Student: The target is a tail protein from metagenomes: MNISSGKLGASALVYTGRCRLKSVVFVADEAKFPTITVEDNITSAGTNIRSFGRAAGGVAATGGACNFIQKWTEEDNLICDNGIYATLSAAEGDYIIEFEKL

The starting antibody Fv is: VH: QVQLQESGPGLVKPSETLSLTCTVSGGSDDDDFEVWGWIRQPPGKGLEWIGSILDVGLAIYNPSLKSRVTISVDTSKNQFSLKMNSMTAADTAVYYCARELLVETDSSNEWDPLGFEYWGQGTLVTVSS VL: QSALTQPPSVSGAPGQRVAISCTGSSANIGDDNYVHWYQQLPRTAPKLLIYGNDKRPSGVPDRFSGSQSGTSASLVITGLQPEDEADYFCQSDDYRTNATVFGTGTKVTVL

The two are predicted to dock like this:
């Protein structure tokens, strides 16, 4: 069962514990170009982490709906051992992260 | 095969809130990312995008309308909704719901929009006293 | 947010070629954006005609083609048929405003 972080607009600890990451959707504020980094971590400065993110804005692939989208299938099976921590370069956008508890 | 159907009142009084629902039947494959849009067309005029919501629940709005528009999704009912506050005569239009897929390219983190391929039939909303 | 600019009307005889321009800015038509085209017959919902600048969905005849260069896009109809009489809209995404933007619309008349 997918669990949603809900809409978040700042850096945050999304989840503590082992989980499977399902999606990250990030939409930047009008005329802003923040970045989002999502880590297998419980702090903003972790180790043994995997970053999922890139700069928002200037990328046509968002389809007008969002500036950054990543979705992992069941086949991808992306496991976070520690948790999910999201870091924004600035509070200039909103995101939602979906995951499953393990 | 996806089908969309708008429902809601056809008449709204000035200053009141419009509430529309789009009911979706069918669906996409698990690997695609779905974008659900509201688009309107005043009689005899062009198309105006109101906003879109991704199936995860994050909405994006036309900046000129953002202050009075809310789009939400209810995945348990396969529905997404439009609420628009402070309606005026200028908001009289046919309101469409539509679906666009984003498909992942060979490049990581890049998604190609496929355009709004599926549209509802549209519902006329008249703003009048 | 401004609409993409299209000519209000174009016309042609059956069998002829017509072209519809769609002009934007660097924020909404360019290397970082895709342009889609829609056909709208009278009193019906729009129908996707071209996506991703130049691709046709299944069921769209090959006499419809799209292209993009600089801050402009073009829809070309060859072998014009009476049933092509409709309104045509381009659409792109503006990466600065994060908004979907439609063109002003073009009425195609078959003479």

Tutor: All structures and binding effects here come from prediction rather than measurement.

Student: What does H: glutamate 110 to isoleucine do, numbering sequentially along each chain?

Tutor: It brings a predicted gain and becomes the baseline. In CDR-H3, the glutamate only grazes target Arg54 and Ala61, whereas isoleucine rests against target Gln70. The pose shifts: H:Asn109 gains hydrogen bonds to the backbone of target Lys71, while H:Trp111 loses one to target Ile69. A nonpolar side chain may settle here more easily than an unpaired charge.

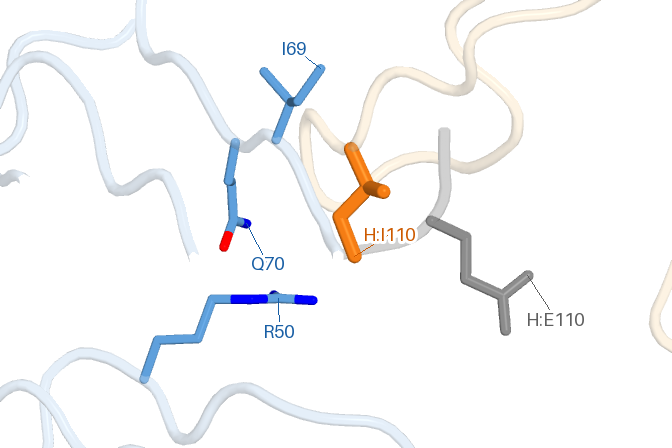
H: glutamate 110 to isoleucine, with the old binder overlaid on the new pose, the old side chain gray, the new one orange, and target Arg50, Ile69 and Gln70 blue. In every panel, a dashed line is a polar contact in that particular model; the discussion ignores those that don't recur across predictions.

Student: What about H: phenylalanine 33 to isoleucine with H: leucine 54 to phenylalanine?

Tutor: The modelled interface improves, and both carry forward. H:Ile33 in CDR-H1 keeps the contacts with target Ile69 and Lys71. H:Phe54 in CDR-H2 retains target Val25 and Ile69 and adds Val27, plausibly covering this hydrophobic patch better. H:Asp32 also trades a backbone hydrogen bond for a salt bridge with target Lys71. Neither mutation can take sole credit.

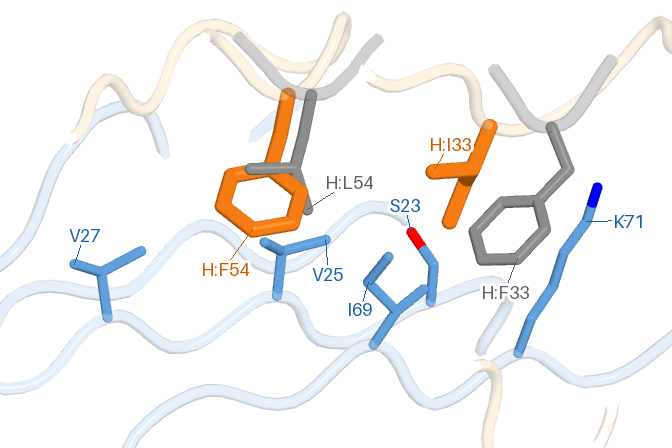
H: phenylalanine 33 to isoleucine and H: leucine 54 to phenylalanine, with target Val25, Val27, Ile69 and Lys71.

Student: And H: phenylalanine 54 back to leucine, plus H: asparagine 109 to glutamate?

Tutor: This candidate ranks worse, so the baseline stands. Leucine gives up target Val27. H:Glu109 keeps the backbone pairing with target Lys71 but lacks asparagine's side-chain hydrogen bonds to that backbone and to target Asp76. Reduced hydrophobic coverage or an acid near Asp76 could be responsible.

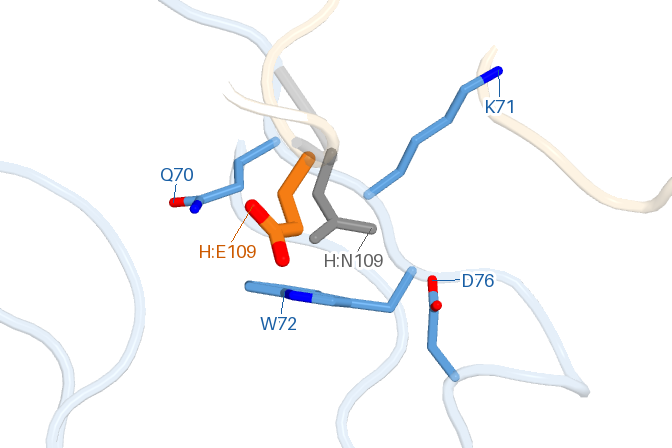
H: asparagine 109 to glutamate, with target Gln70, Lys71, Trp72 and Asp76.

Student: How does H: tryptophan 111 to aspartate fare?

Tutor: It is a predicted loss and is discarded. In the baseline, this CDR-H3 tryptophan lies against target Ile69 and pairs with its backbone; aspartate only brushes that stretch. H:Asn109 and H:Asp32 also lose their bonds to target Lys71. A small, charged side chain probably makes a poor cover for isoleucine.

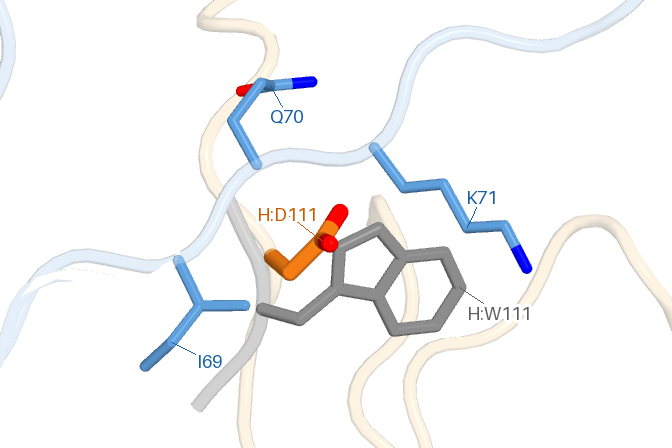
H: tryptophan 111 to aspartate, with target Ile69, Gln70 and Lys71.

Student: Suppose we combine H: leucine 58 to phenylalanine, H: serine 108 to histidine and H: asparagine 109 to arginine?

Tutor: They come out far behind in the prediction and are dropped. H:His108 gains a backbone hydrogen bond with target Gln70, and H:Arg109 a salt bridge with target Asp76. However, H:Phe58 in CDR-H2 loses leucine's contacts with target Val25 and Tyr95, and H:Phe54 leaves target Val27. The ring may fit poorly, though its effect is not isolated.

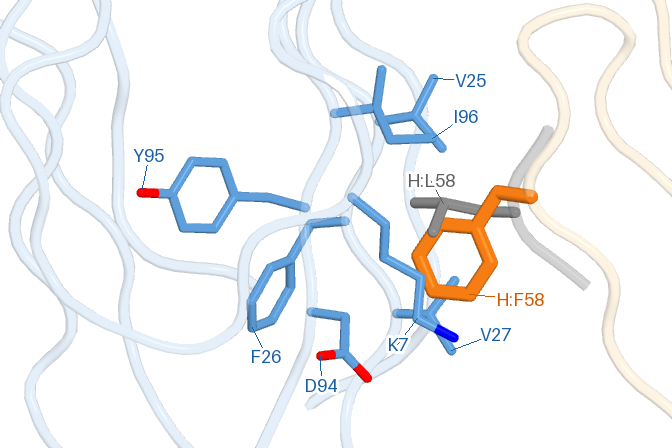
H: leucine 58 to phenylalanine, with target Lys7, Val25, Val27, Asp94, Tyr95 and Ile96.

Student: What happens with L: tyrosine 95 to histidine?

Tutor: The prediction is essentially unchanged, so tyrosine stays. This CDR-L3 position exchanges contact with target Phe33 for target Val59, perhaps an even trade between loop residues.

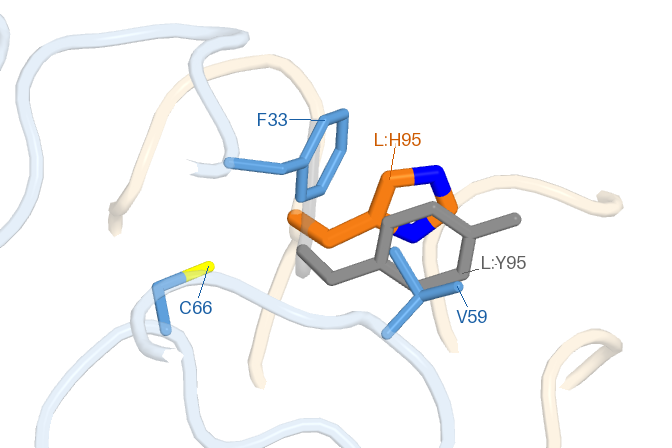
L: tyrosine 95 to histidine, with target Phe33, Val59 and Cys66.

Student: And H: asparagine 109 to histidine, H: proline 113 to arginine and L: arginine 96 to tyrosine?

Tutor: That candidate outperforms the baseline in silico and replaces it. H:His109 keeps the backbone pairing with target Lys71 and contact with Trp72, though the bond to Asp76 goes. H:Arg113 hydrogen-bonds to target Asn67, where proline had no lasting contact. L:Tyr96 preserves the backbone bond with target Ala31 and also leans against it. H:Phe54 and H:Ile60 now reach target Asn67 too. The broader contact may explain the gain, but credit belongs to the set.

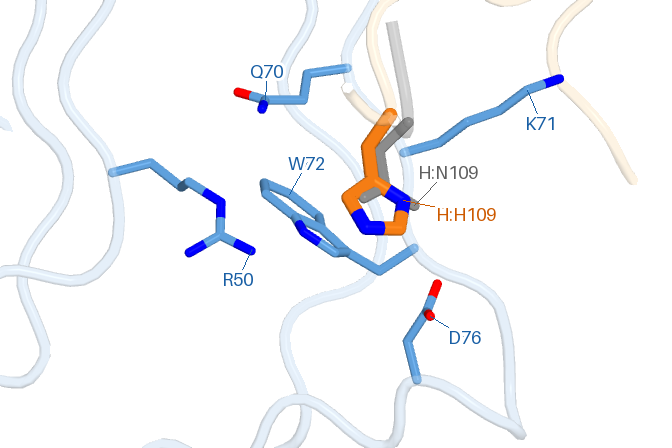
H: asparagine 109 to histidine, with target Gln70, Lys71, Trp72 and Asp76.

Student: What of H: valine 56 to alanine, H: leucine 58 to phenylalanine and L: asparagine 98 to glutamine?

Tutor: The modelled interface deteriorates sharply, and none is kept. H:Ala56 in CDR-H2 holds target Ile96 but loses Val25 and Glu98. H:Phe58 again loses target Val25 and Tyr95. In CDR-L3, L:Gln98 lacks asparagine's hydrogen bonds to target Asn67 and the Cys66 backbone, and H:Phe54, H:Ile60 and H:Arg113 also leave Asn67. Side-chain size seems important in both regions, but the causes cannot be separated.

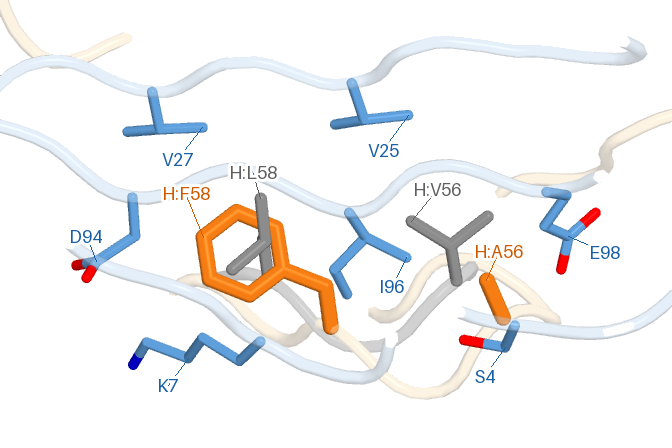
H: leucine 58 to phenylalanine and H: valine 56 to alanine, with target Lys7, Val25, Val27, Ile96 and Glu98.

Student: How does H: tryptophan 111 to aspartate do on this baseline?

Tutor: It gives a large predicted loss, so tryptophan remains. Aspartate keeps the backbone pairing and contact with target Ile69 this time, but loses Lys71, while H:Ile60 and H:Arg113 lose target Asn67. Together, the two attempts suggest that the bulky ring matters beyond the backbone bond, perhaps by supporting its neighbours.

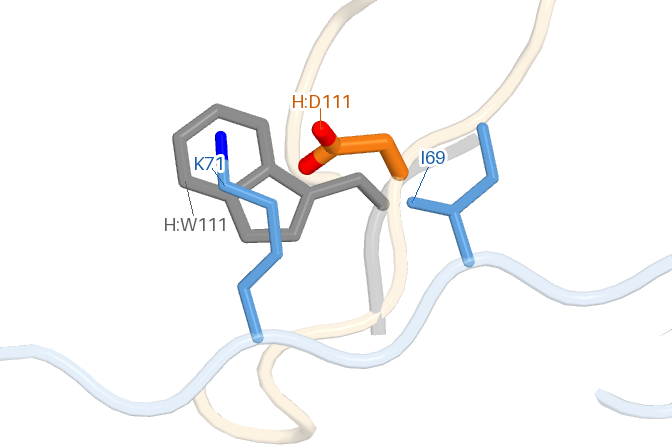
H: tryptophan 111 to aspartate, with target Ile69 and Lys71.

Student: Consider H: histidine 109 to valine, L: asparagine 33 to glutamate and L: tyrosine 95 to leucine.

Tutor: The combination ranks far worse and is set aside. H:Val109 touches target Gln70 but loses Trp72 and the Lys71 backbone pairing. L:Leu95 trades target Phe33 and Gly64 for a backbone hydrogen bond with Arg54. Neither side chain at L:33, in CDR-L1, holds a contact. H:Ile110 also loses target Gln70, and H:Arg113 target Asn67. A loosened CDR-H3 is one possible cause.

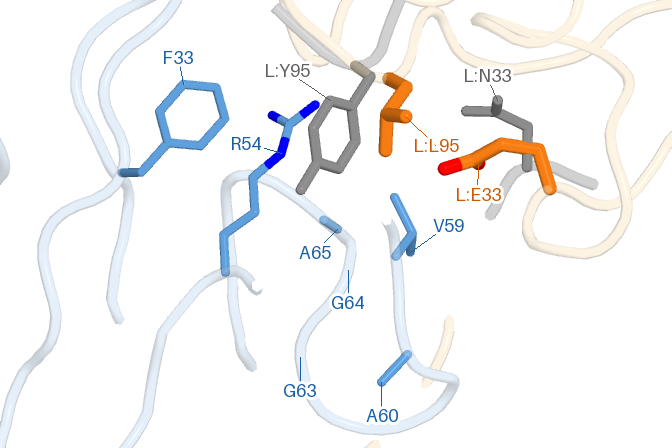
L: tyrosine 95 to leucine and L: asparagine 33 to glutamate, with target Phe33, Arg54, Val59 and Gly64.

Student: What does H: serine 108 to threonine change?

Tutor: It comes out level in the prediction, and serine stays. Both merely skim target Gln70, so the extra methyl group probably has little to act on.

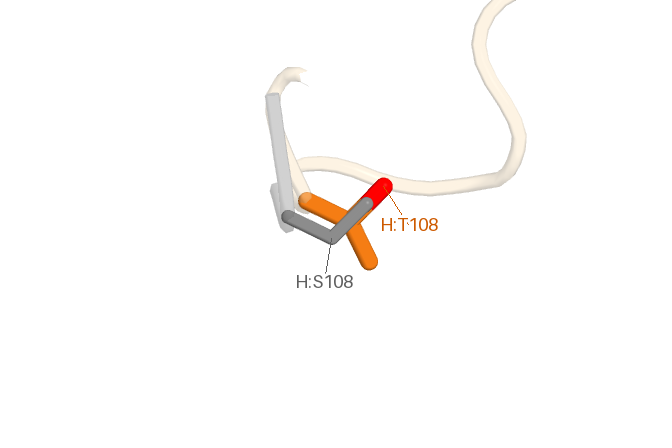
H: serine 108 to threonine, with no target residue close enough to draw.

Student: And L: aspartate 32 to glycine?

Tutor: It ranks about the same and is not adopted. Glycine gives up this CDR-L1 position's contact with target Ala60, and L:Thr97 leaves target Glu30. Those contacts apparently contribute little.

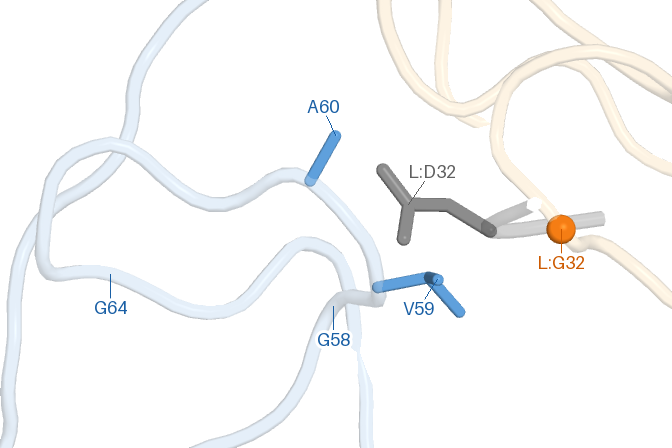
L: aspartate 32 to glycine, with target Gly58, Val59, Ala60 and Gly64.

Student: How about L: aspartate 31 to alanine?

Tutor: There is no clear predicted change, so the baseline holds. Neither side chain at this CDR-L1 position consistently reaches the target, which may be why the charge is dispensable.

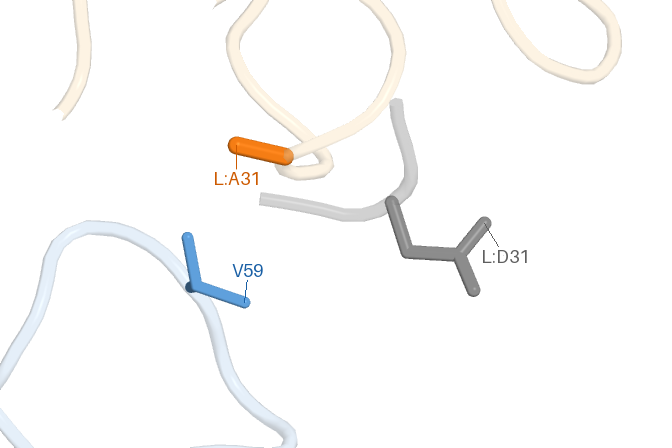
L: aspartate 31 to alanine, with the old binder overlaid on the new pose, near target Val59.

Student: And H: aspartate 30 to proline, H: serine 108 to threonine and L: asparagine 33 to serine?

Tutor: They perform much like the baseline in silico and are not kept. H:30 in CDR-H1 and L:33 make no stable target contact before or after, and H:108 still only grazes target Gln70.

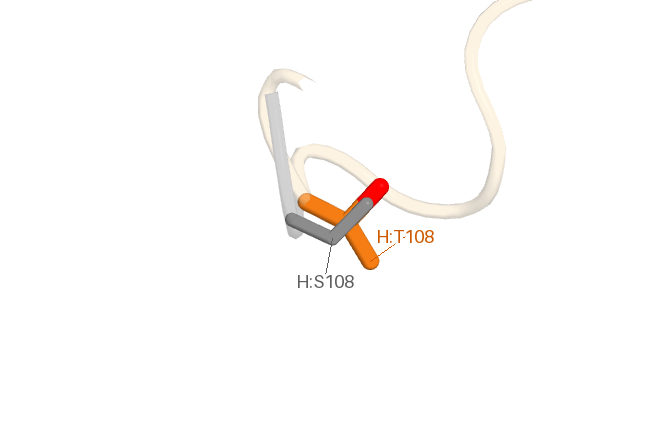
H: serine 108 to threonine, with no target residue within drawing range.

Student: Which design is best overall?

Tutor: The one carrying H:Ile33, H:Phe54, H:His109, H:Ile110, H:Arg113 and L:Tyr96. It ranks far better than the start, with a moderately confident predicted interface: VH: QVQLQESGPGLVKPSETLSLTCTVSGGSDDDDIEVWGWIRQPPGKGLEWIGSIFDVGLAIYNPSLKSRVTISVDTSKNQFSLKMNSMTAADTAVYYCARELLVETDSSHIWDRLGFEYWGQGTLVTVSS VL: QSALTQPPSVSGAPGQRVAISCTGSSANIGDDNYVHWYQQLPRTAPKLLIYGNDKRPSGVPDRFSGSQSGTSASLVITGLQPEDEADYFCQSDDYYTNATVFGTGTKVTVL

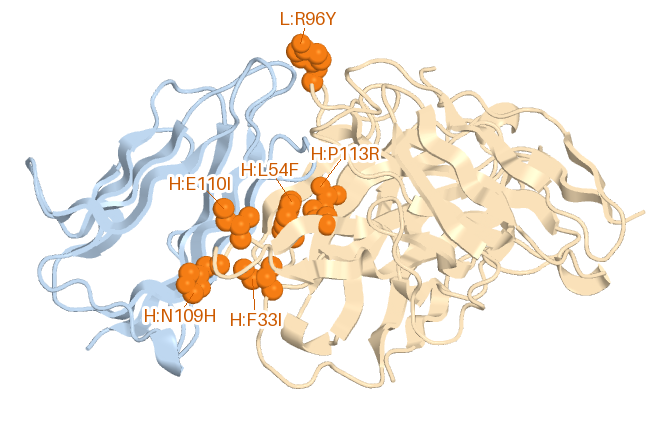
The final complex, with the target pale blue, the binder pale orange and side chains that differ from the start as orange spheres.

Student: What does this target want from a binder?

Tutor: The predictions favor hydrophobic coverage of target Val25, Val27, Ile69 and Ile96, supplied by H:Ile33, H:Phe54, H:Val56 and H:Leu58. They also favor CDR-H3 pairing with the target backbone at Ile69 and Lys71, with histidine at H:109, nonpolar isoleucine at H:110 and bulky tryptophan at H:111. Polar partners complete the site: H:Asp32 for target Lys71, and H:Arg113 and L:Asn98 for target Asn67. L:Tyr96 sits against target Ala31.

The clearest thing to avoid is aspartate at H:111. Phenylalanine at H:58, alanine at H:56, glutamine at L:98, leucine at L:95, and glutamate, arginine or valine at H:109 are suspect, though each appears only in combinations. The mutations tried alone at H:108, L:31 and L:32 make little predicted difference.